Scientist: What is the starting design, and how does it sit on its target?

The target is a NADAR domain-containing protein from Marinibactrum halimedae: MFQHDDTLVEAVHFSRLDPDNVFSTVSSHEFELEGQSWPTVEHYYQAKKFQRSSDMESILASPDGLQAYRWWKRGRLPTWKQNRRIMMTRALYTKTMAHKAVREALLATGDEKIVETSLYSPYWGIGRDQRGENMLGQIWMDIRAKIRADMRVSELKMVKE

The binder is a nanobody, numbered sequentially along its chain: EVQLVESGGGTVQPGGSLRLSCEVSGTTISNDFVGWDRQAPGKQRELVATILTGDWTLYADSVKGRFAISRDKDKNTVYLEMNNLKPEDTAVYYCDVNIPPTPYGPSSNSWGQGTQVTVSS

Folding the sequences together gives this model.
């Protein structure tokens, strides 16, 4: 397996746990999803691991995304690993559509790779050995592509005769 | 209250196709996500397809390229076209509509009775 160190030098980097970074899951970019308000992506992501409303309420009561990230209880949904990519995508996309500043920051990344630099999350980030799946970065790049496709559709409608 | 009625299942040979339908009442499918889950015997329920706002479709890796989710907002109906079906696609398929948790109910799913898909030679 070859490492792609060049992509790290030329990439946009972010940490999942940096509340000051718009690409993090813990930034205070509130959004509506499933009929309620979510203070951060992390609140939603952690809540969707569980079926019981009491667990979801406890997570939602967390004062910020970092506390929601640290929330822990046994009994998460048995299918969680199969669902996590789509649940994270759902939340990040909803956040992006709710906040113009997030959309503009995302579009400003151009065609650069977006990389989550967590040392301990080889699924969500690149991990310690830089061989992780970078799924958070991949999701951001997928959202970027979707937004651009939607903009092209809108531009075509303006040109039609 | 939300009600979901799934239909269109059946038995097909490998490589076959089916089109599932889900008629939704009690909510509108244009305001939130909709999707399809499936549960095989002895297996855990998994999400296979969803439509987000802006008509963005997402698929589980196991069905990507073979399944197509769509909706008809006028009929309040969600569809799943399934092509190149494989034995591992055998499952009960459930329509999935976003329902928030309530103080009176622990479940956040809004699945109906489901429709059986069986892929066997």
């Amino acid at each position: 397996m070859f490492q792609h160190d060049d992509t790290l030098v030329e990439a946009v980097h972010f940490s999942r746990l940096d509340p000051d970074n718009v690409f993090s899951t813990v930034s205070s970019h509130e959004f509506e999803l499933e009929g309620q308000s979510w203070p951060t992506v992390e609140h939603y992501y952690q809540a969707k691991k569980f079926q019981r409303s009491s667990d979801m309420e406890s997570i939602l009561a967390s004062p910020d995304g970092l506390q929601a990230y640290r929330w822990w209880k046994r009994g998460r949904l048995p299918t969680w690993k199969q669902n996590r990519r789509i649940m994270m995508t759902r939340a990040l996309y909803t956040k992006t559509m709710a906040h113009k500043a997030v959309r503009e920051a995302l579009l400003a990344t151009g065609d650069e790779k977006i990389v989550e630099t967590s040392l301990y999350s080889p699924y969500w980030g690149i991990g310690r050995d830089q061989r992780g799946e970078n799924m958070l970065g991949q999701i951001w790049m997928d959202i970027r592509a979707k937004i651009r496709a939607d903009m092209r559709v809108s531009e075509l409608k303006m040109v039609k005769e | 209250e939300v009600q979901l009625v799934e239909s269109g299942g059946g038995t097909v040979q490998p490589g076959g196709s089916l089109r599932l339908s889900c008629e939704v009442s009690g909510t509108t499918i244009s305001n939130d996500f909709v999707g399809w889950d499936r549960q095989a015997p002895g297996k855990q329920r998994e999400l296979v397809a969803t439509i987000l706002t802006g008509d963005w479709t997402l698929y589980a890796d196991s069905v990507k390229g073979r399944f197509a989710i769509s909706r008809d907002k006028d009929k309040n109906t969600v569809y799943l076209e399934m092509n190149n079906l494989k034995p591992e696609d055998t499952a009960v398929y459930y329509c999935d509509v976003n329902i928030p948790p309530t103080p009176y109910g622990p479940s956040s799913n809004s699945w109906g009775q489901g429709t059986q898909v069986t892929v066997s030679s």

Colleague: Nothing here is assayed; the structures and all effects on binding are model predictions. The binder's CDR2 lies against helices, with L52 on target R90 and Y93, and W56 on target T89, Y93, D142, I143 and K146. CDR1 and CDR3 meet the strand and loop around target L33 and E34, while framework D61 forms a salt bridge with target R85. This is our template until something beats it.

Scientist: Does binding get better or worse with P100→L + G105→S + N109→Q?

Colleague: Much worse, the model predicts. None of these CDR3 residues touches the target steadily in the template, and the variant has no reliable pose. Replacing proline and glycine may alter the loop's shape, but this step cannot separate the swaps.

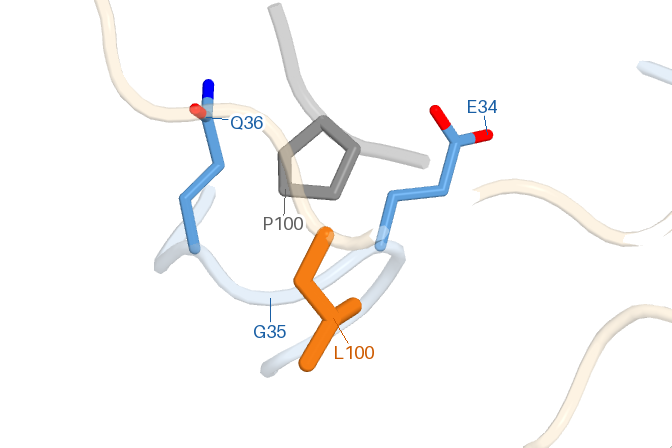
P100→L overlaid on the earlier pose near target E34, G35 and Q36, with the old side chain gray, the new one orange and target residues blue. These views use one predicted model apiece and draw its polar contacts as dashes; the description keeps to bonds found in a majority of the models.

Scientist: Is W56→H + Y59→D + P101→M a downgrade from the template?

Colleague: Yes, a large predicted downgrade, with no dependable placement. In CDR2, W56 covers a broad patch and Y59's backbone hydrogen-bonds to target R85; P101 in CDR3 has no stable contact. Histidine offers less surface than tryptophan, though any of the swaps could contribute.

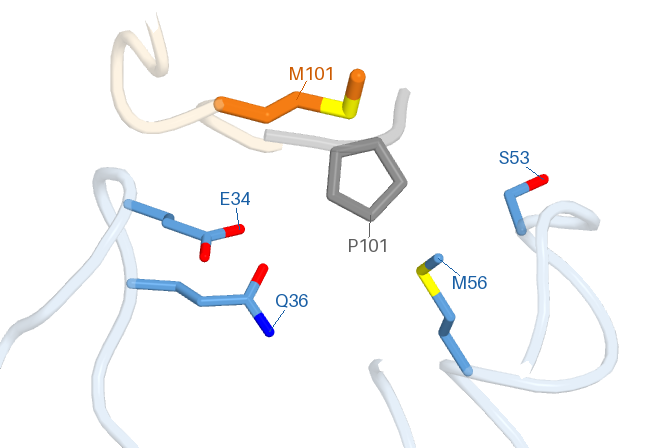
P101→M overlaid on the earlier pose near target E34, Q36, S53 and M56.

Scientist: Does P100→L alone make a weaker binder?

Colleague: Yes, far weaker in the prediction, and the pose becomes uncertain. P100 has no lasting contact to lose, so contacts don't explain it. Its ring restricts the backbone and may hold CDR3 in a useful shape.

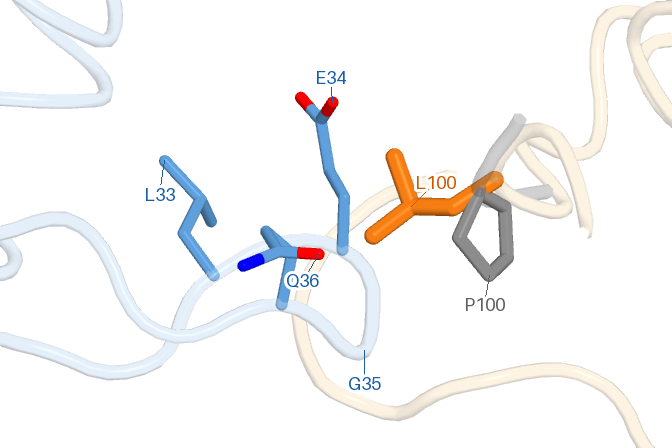
P100→L near target L33, E34, G35 and Q36.

Scientist: Would G54→L + Y59→S + T102→S outcompete the template?

Colleague: No, it would be expected to lose, and the model cannot place it with confidence. In the template, G54 of CDR2 hydrogen-bonds to target K146 through its backbone, as Y59 does to R85, while T102 of CDR3 has no steady partner. Leucine might crowd the approach to K146, but its effect isn't isolated.

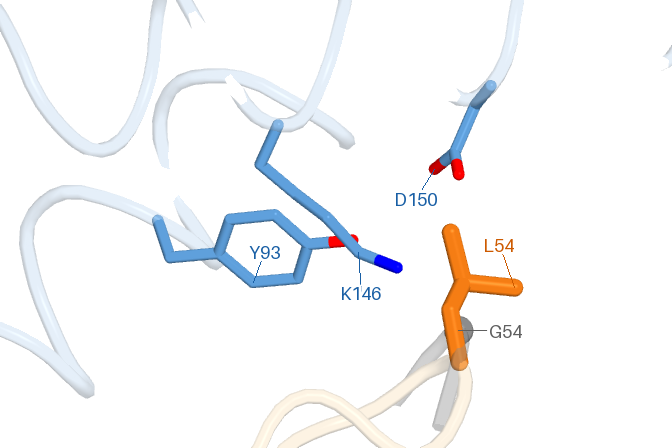
G54→L near target Y93, K146 and D150.

Scientist: Is binding better or worse with F33→H?

Colleague: Most likely much worse, with no trustworthy pose in the model. F33 in CDR1 rests against target L33, E34 and R90. Histidine's ring is smaller and more polar, so it probably fits less well between the leucine and the arginine's hydrocarbon stem.

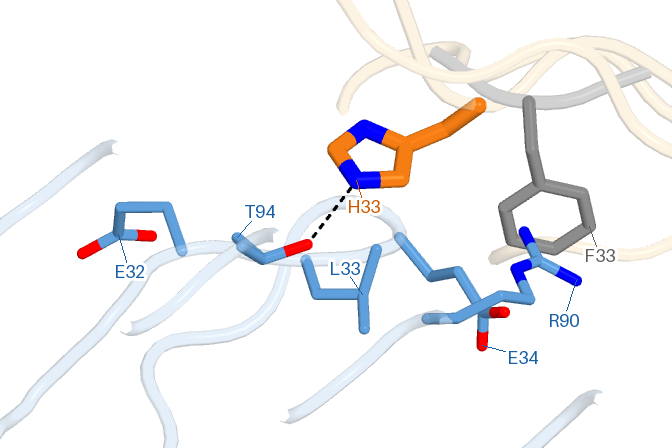
F33→H near target E32, L33, E34, R90 and T94.

Scientist: Should D32→N + W56→Q + S108→Y count as a downgrade?

Colleague: Yes, a steep one as modelled, and no clear pose emerges. The template's D32, in CDR1, hydrogen-bonds to the backbone of target E34, while S108 in CDR3 makes no regular contact. Glutamine removes W56's aromatic face, a plausible cost, though the other swaps may share the blame.

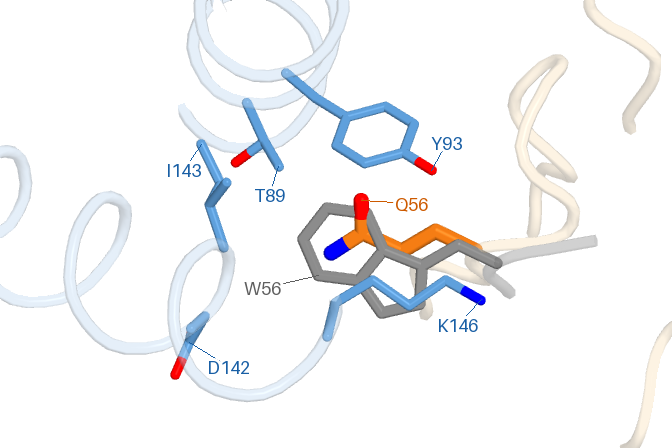
W56→Q overlaid on the earlier pose near target T89, Y93, D142, I143 and K146.

Scientist: Does N98→H weaken the binder?

Colleague: No, it is predicted to strengthen it. N98 in CDR3 only leans on target E34. Histidine lies against both E34 and G35 and hydrogen-bonds to their backbone, suggesting that this loop welcomes a polar partner. The H98 variant becomes the template.

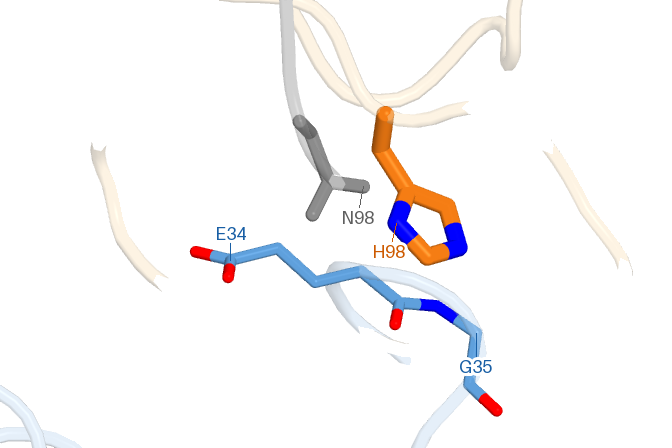
N98→H near target E34 and G35.

Scientist: Would D32→Y + F33→Y + H98→N outcompete that template?

Colleague: Yes, by a wide predicted margin. Binder Y33 keeps phenylalanine's packing on target L33 and R90, exchanges E34 for Y93, and adds a hydrogen bond to T94, which its hydroxyl makes possible. Binder Y32 gives up aspartate's contacts with target L33 and E34 and finds no steady replacement. The restored N98 hydrogen-bonds to the E34 backbone but leaves G35.

The pose also shifts. Framework Q44 moves from target P78 to Q51 and L77, and E46 gains a hydrogen bond to target N83, while the bonds from L47 to target N83 and from T50 to target R90 disappear. Y33 is a tempting explanation, but no swap is isolated. This is the new template, carrying both tyrosines and the original N98.

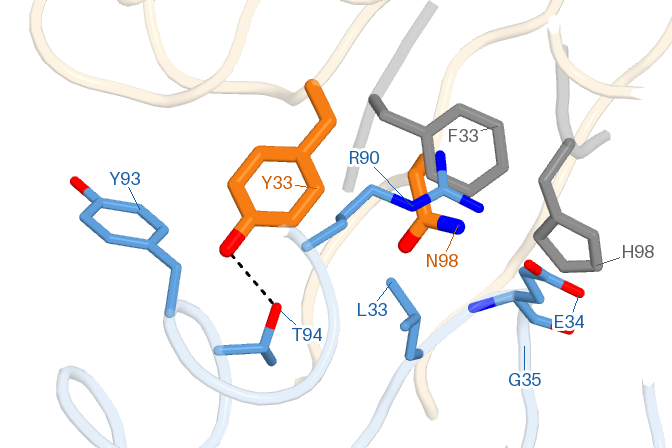
F33→Y and H98→N near target L33, E34, G35, R90, Y93 and T94.

Scientist: Can you tell me whether binding gets worse or better with P101→A?

Colleague: Far worse, by the prediction. In this template P101 rests on target E32, a contact alanine doesn't hold. The binder shifts, gaining backbone hydrogen bonds from L47 to target N83 and from T53 to target Y93, but Y33 leaves target Y93 and Q44 leaves target Q51 and L77. Proline may supply both a contact and loop stiffness.

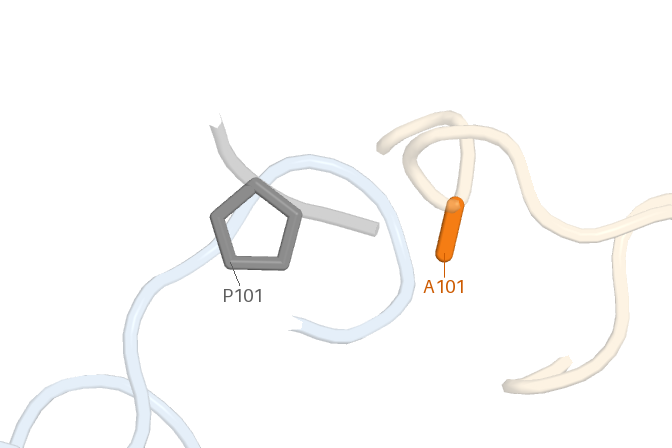
P101→A with the old binder overlaid on the new pose, and no target residue close enough to draw.

Scientist: Is G54→L + L58→F + N109→L a downgrade?

Colleague: Yes, a major computed downgrade, without a credible pose. In the template, G54 bonds to target K146, L58 of CDR2 sits on target I86 and T89, and N109 touches target E34. Added bulk in CDR2 or lost polarity beside the glutamate could each hurt.

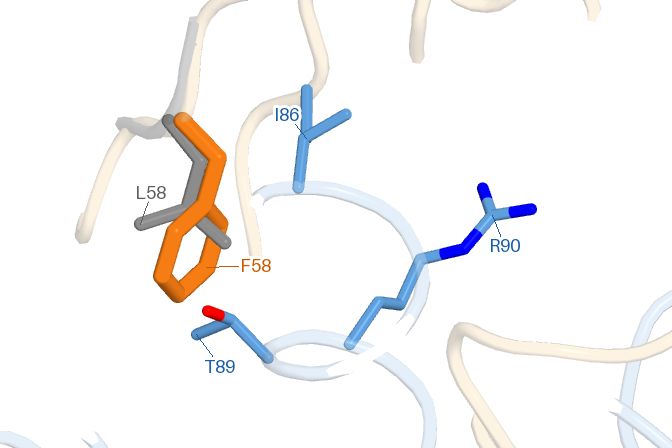
L58→F overlaid on the earlier pose near target I86, T89 and R90.

Scientist: Does W56→F give a weaker binder?

Colleague: Yes, much weaker in the model. Phenylalanine touches the same target residues as tryptophan, yet the pose moves. Binder Y33 loses target Y93, and Q44 slips from target Q51 and L77 back to P78. New contacts from T53's backbone to target Y93 and from N98 to target E34 don't compensate. The larger indole probably sets how the binder seats, which also fits the histidine and glutamine steps.

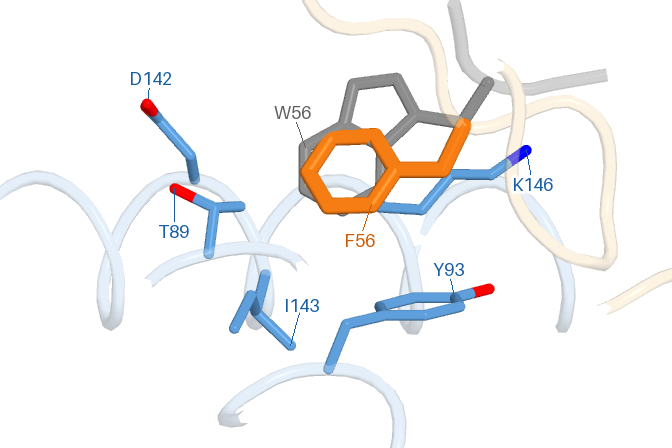
W56→F near target T89, Y93, D142, I143 and K146.

Scientist: Would S107→D outcompete the template?

Colleague: No, it is predicted to lose badly, and its position is unresolved. S107 in CDR3 hydrogen-bonds to target E32. Aspartate replaces a hydrogen-bond donor with a negative charge, which that glutamate probably repels.

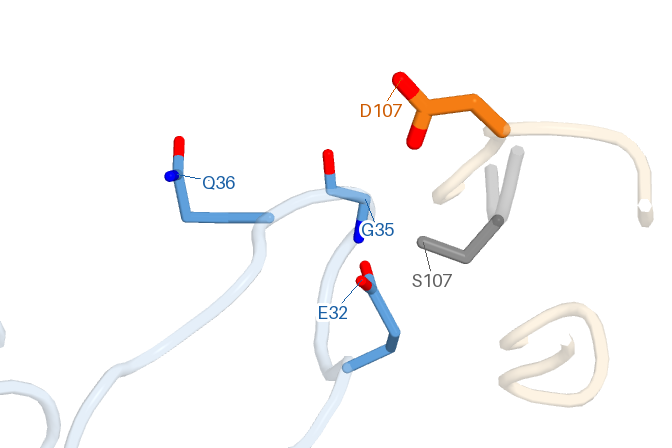
S107→D near target E32, G35 and Q36.

Scientist: Is binding better or worse with L52→R + G54→D + S108→L?

Colleague: Most likely far worse, with no settled pose in the prediction. Arginine would put positive charge where L52 lies against target R90 and Y93. Aspartate adds a side chain where G54 meets target K146, and S108 only grazes target G35. Repulsion and crowding are both plausible, and this step can't distinguish them.

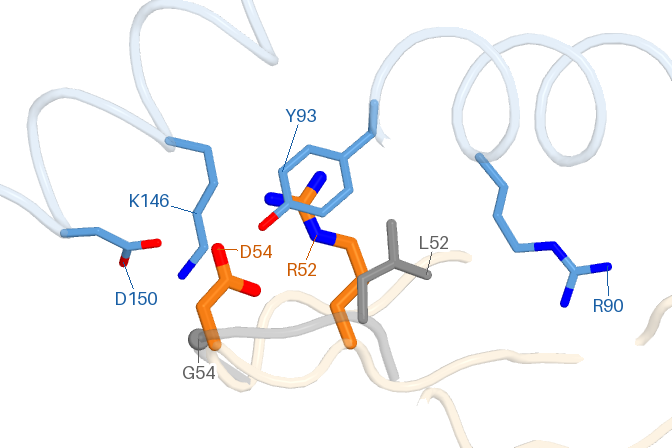
L52→R and G54→D overlaid on the earlier pose near target R90, Y93, K146 and D150.

Scientist: Is G54→Y alone a downgrade?

Colleague: Yes, a severe predicted downgrade that leaves the pose in doubt. Glycine's bond to target K146 uses only backbone, so there may be little room for a side chain, or the turn may need glycine's flexibility. Either reading fits the leucine and aspartate variants too.

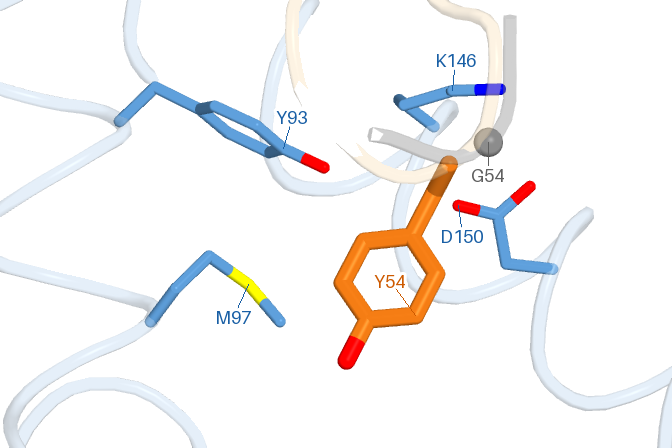
G54→Y near target Y93, M97, K146 and D150.

Scientist: Does T53→W + N98→V + P101→H make a weaker binder?

Colleague: Yes, it is expected to be far weaker, and no convincing pose remains. In the template, T53 of CDR2 hydrogen-bonds to target Y93, N98 bonds to the target E34 backbone, and P101 touches target E32. Tryptophan adds bulk, valine has no polar side chain, and histidine removes proline's constraint, but their separate costs are unknown.

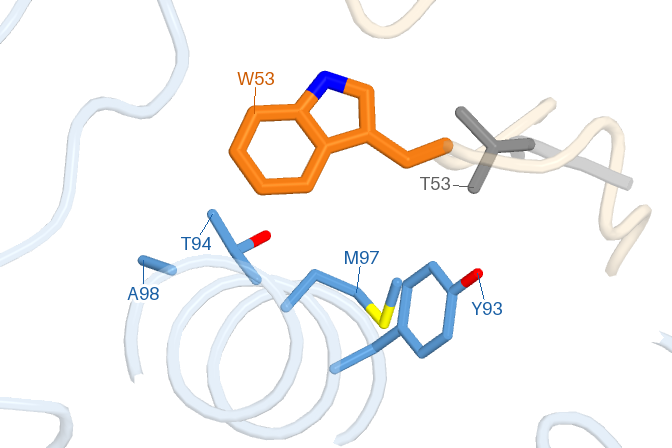
T53→W near target Y93, T94, M97 and A98.

Scientist: Which design comes out best overall?

Colleague: The current template, which differs from the start by D32→Y + F33→Y. It is predicted to bind far better, with a confidently modelled interface.

Its sequence is: EVQLVESGGGTVQPGGSLRLSCEVSGTTISNYYVGWDRQAPGKQRELVATILTGDWTLYADSVKGRFAISRDKDKNTVYLEMNNLKPEDTAVYYCDVNIPPTPYGPSSNSWGQGTQVTVSS

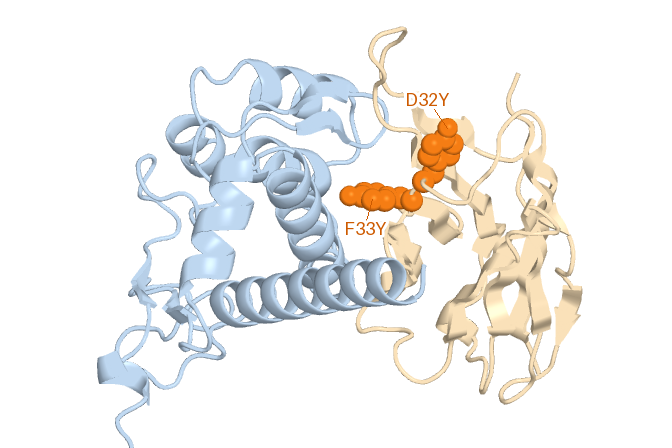
The final complex, with the target pale blue, the binder pale orange and side chains that differ from the start as orange spheres.

Scientist: So what does this target want from a binder?

Colleague: The predictions favor large aromatics on its helices: W56 across target T89, Y93, D142, I143 and K146, and Y33 against target L33, R90 and Y93, bonding to T94. Y33 arrives together with Y32, so their shares are unresolved. Around them, the best design has leucines at 47, 52 and 58 for packing, T53 bonding to target Y93, and D61 pairing with target R85.

The predictions also favor glycine at binder position 54, prolines at 100 and 101, and neutral hydrogen-bond donors at 98 and 107 facing the target's acidic E34 and E32. They argue against smaller rings at 33 or 56, bulk at 54, negative charge at 107, and assuming that a loop residue without contacts is free to change.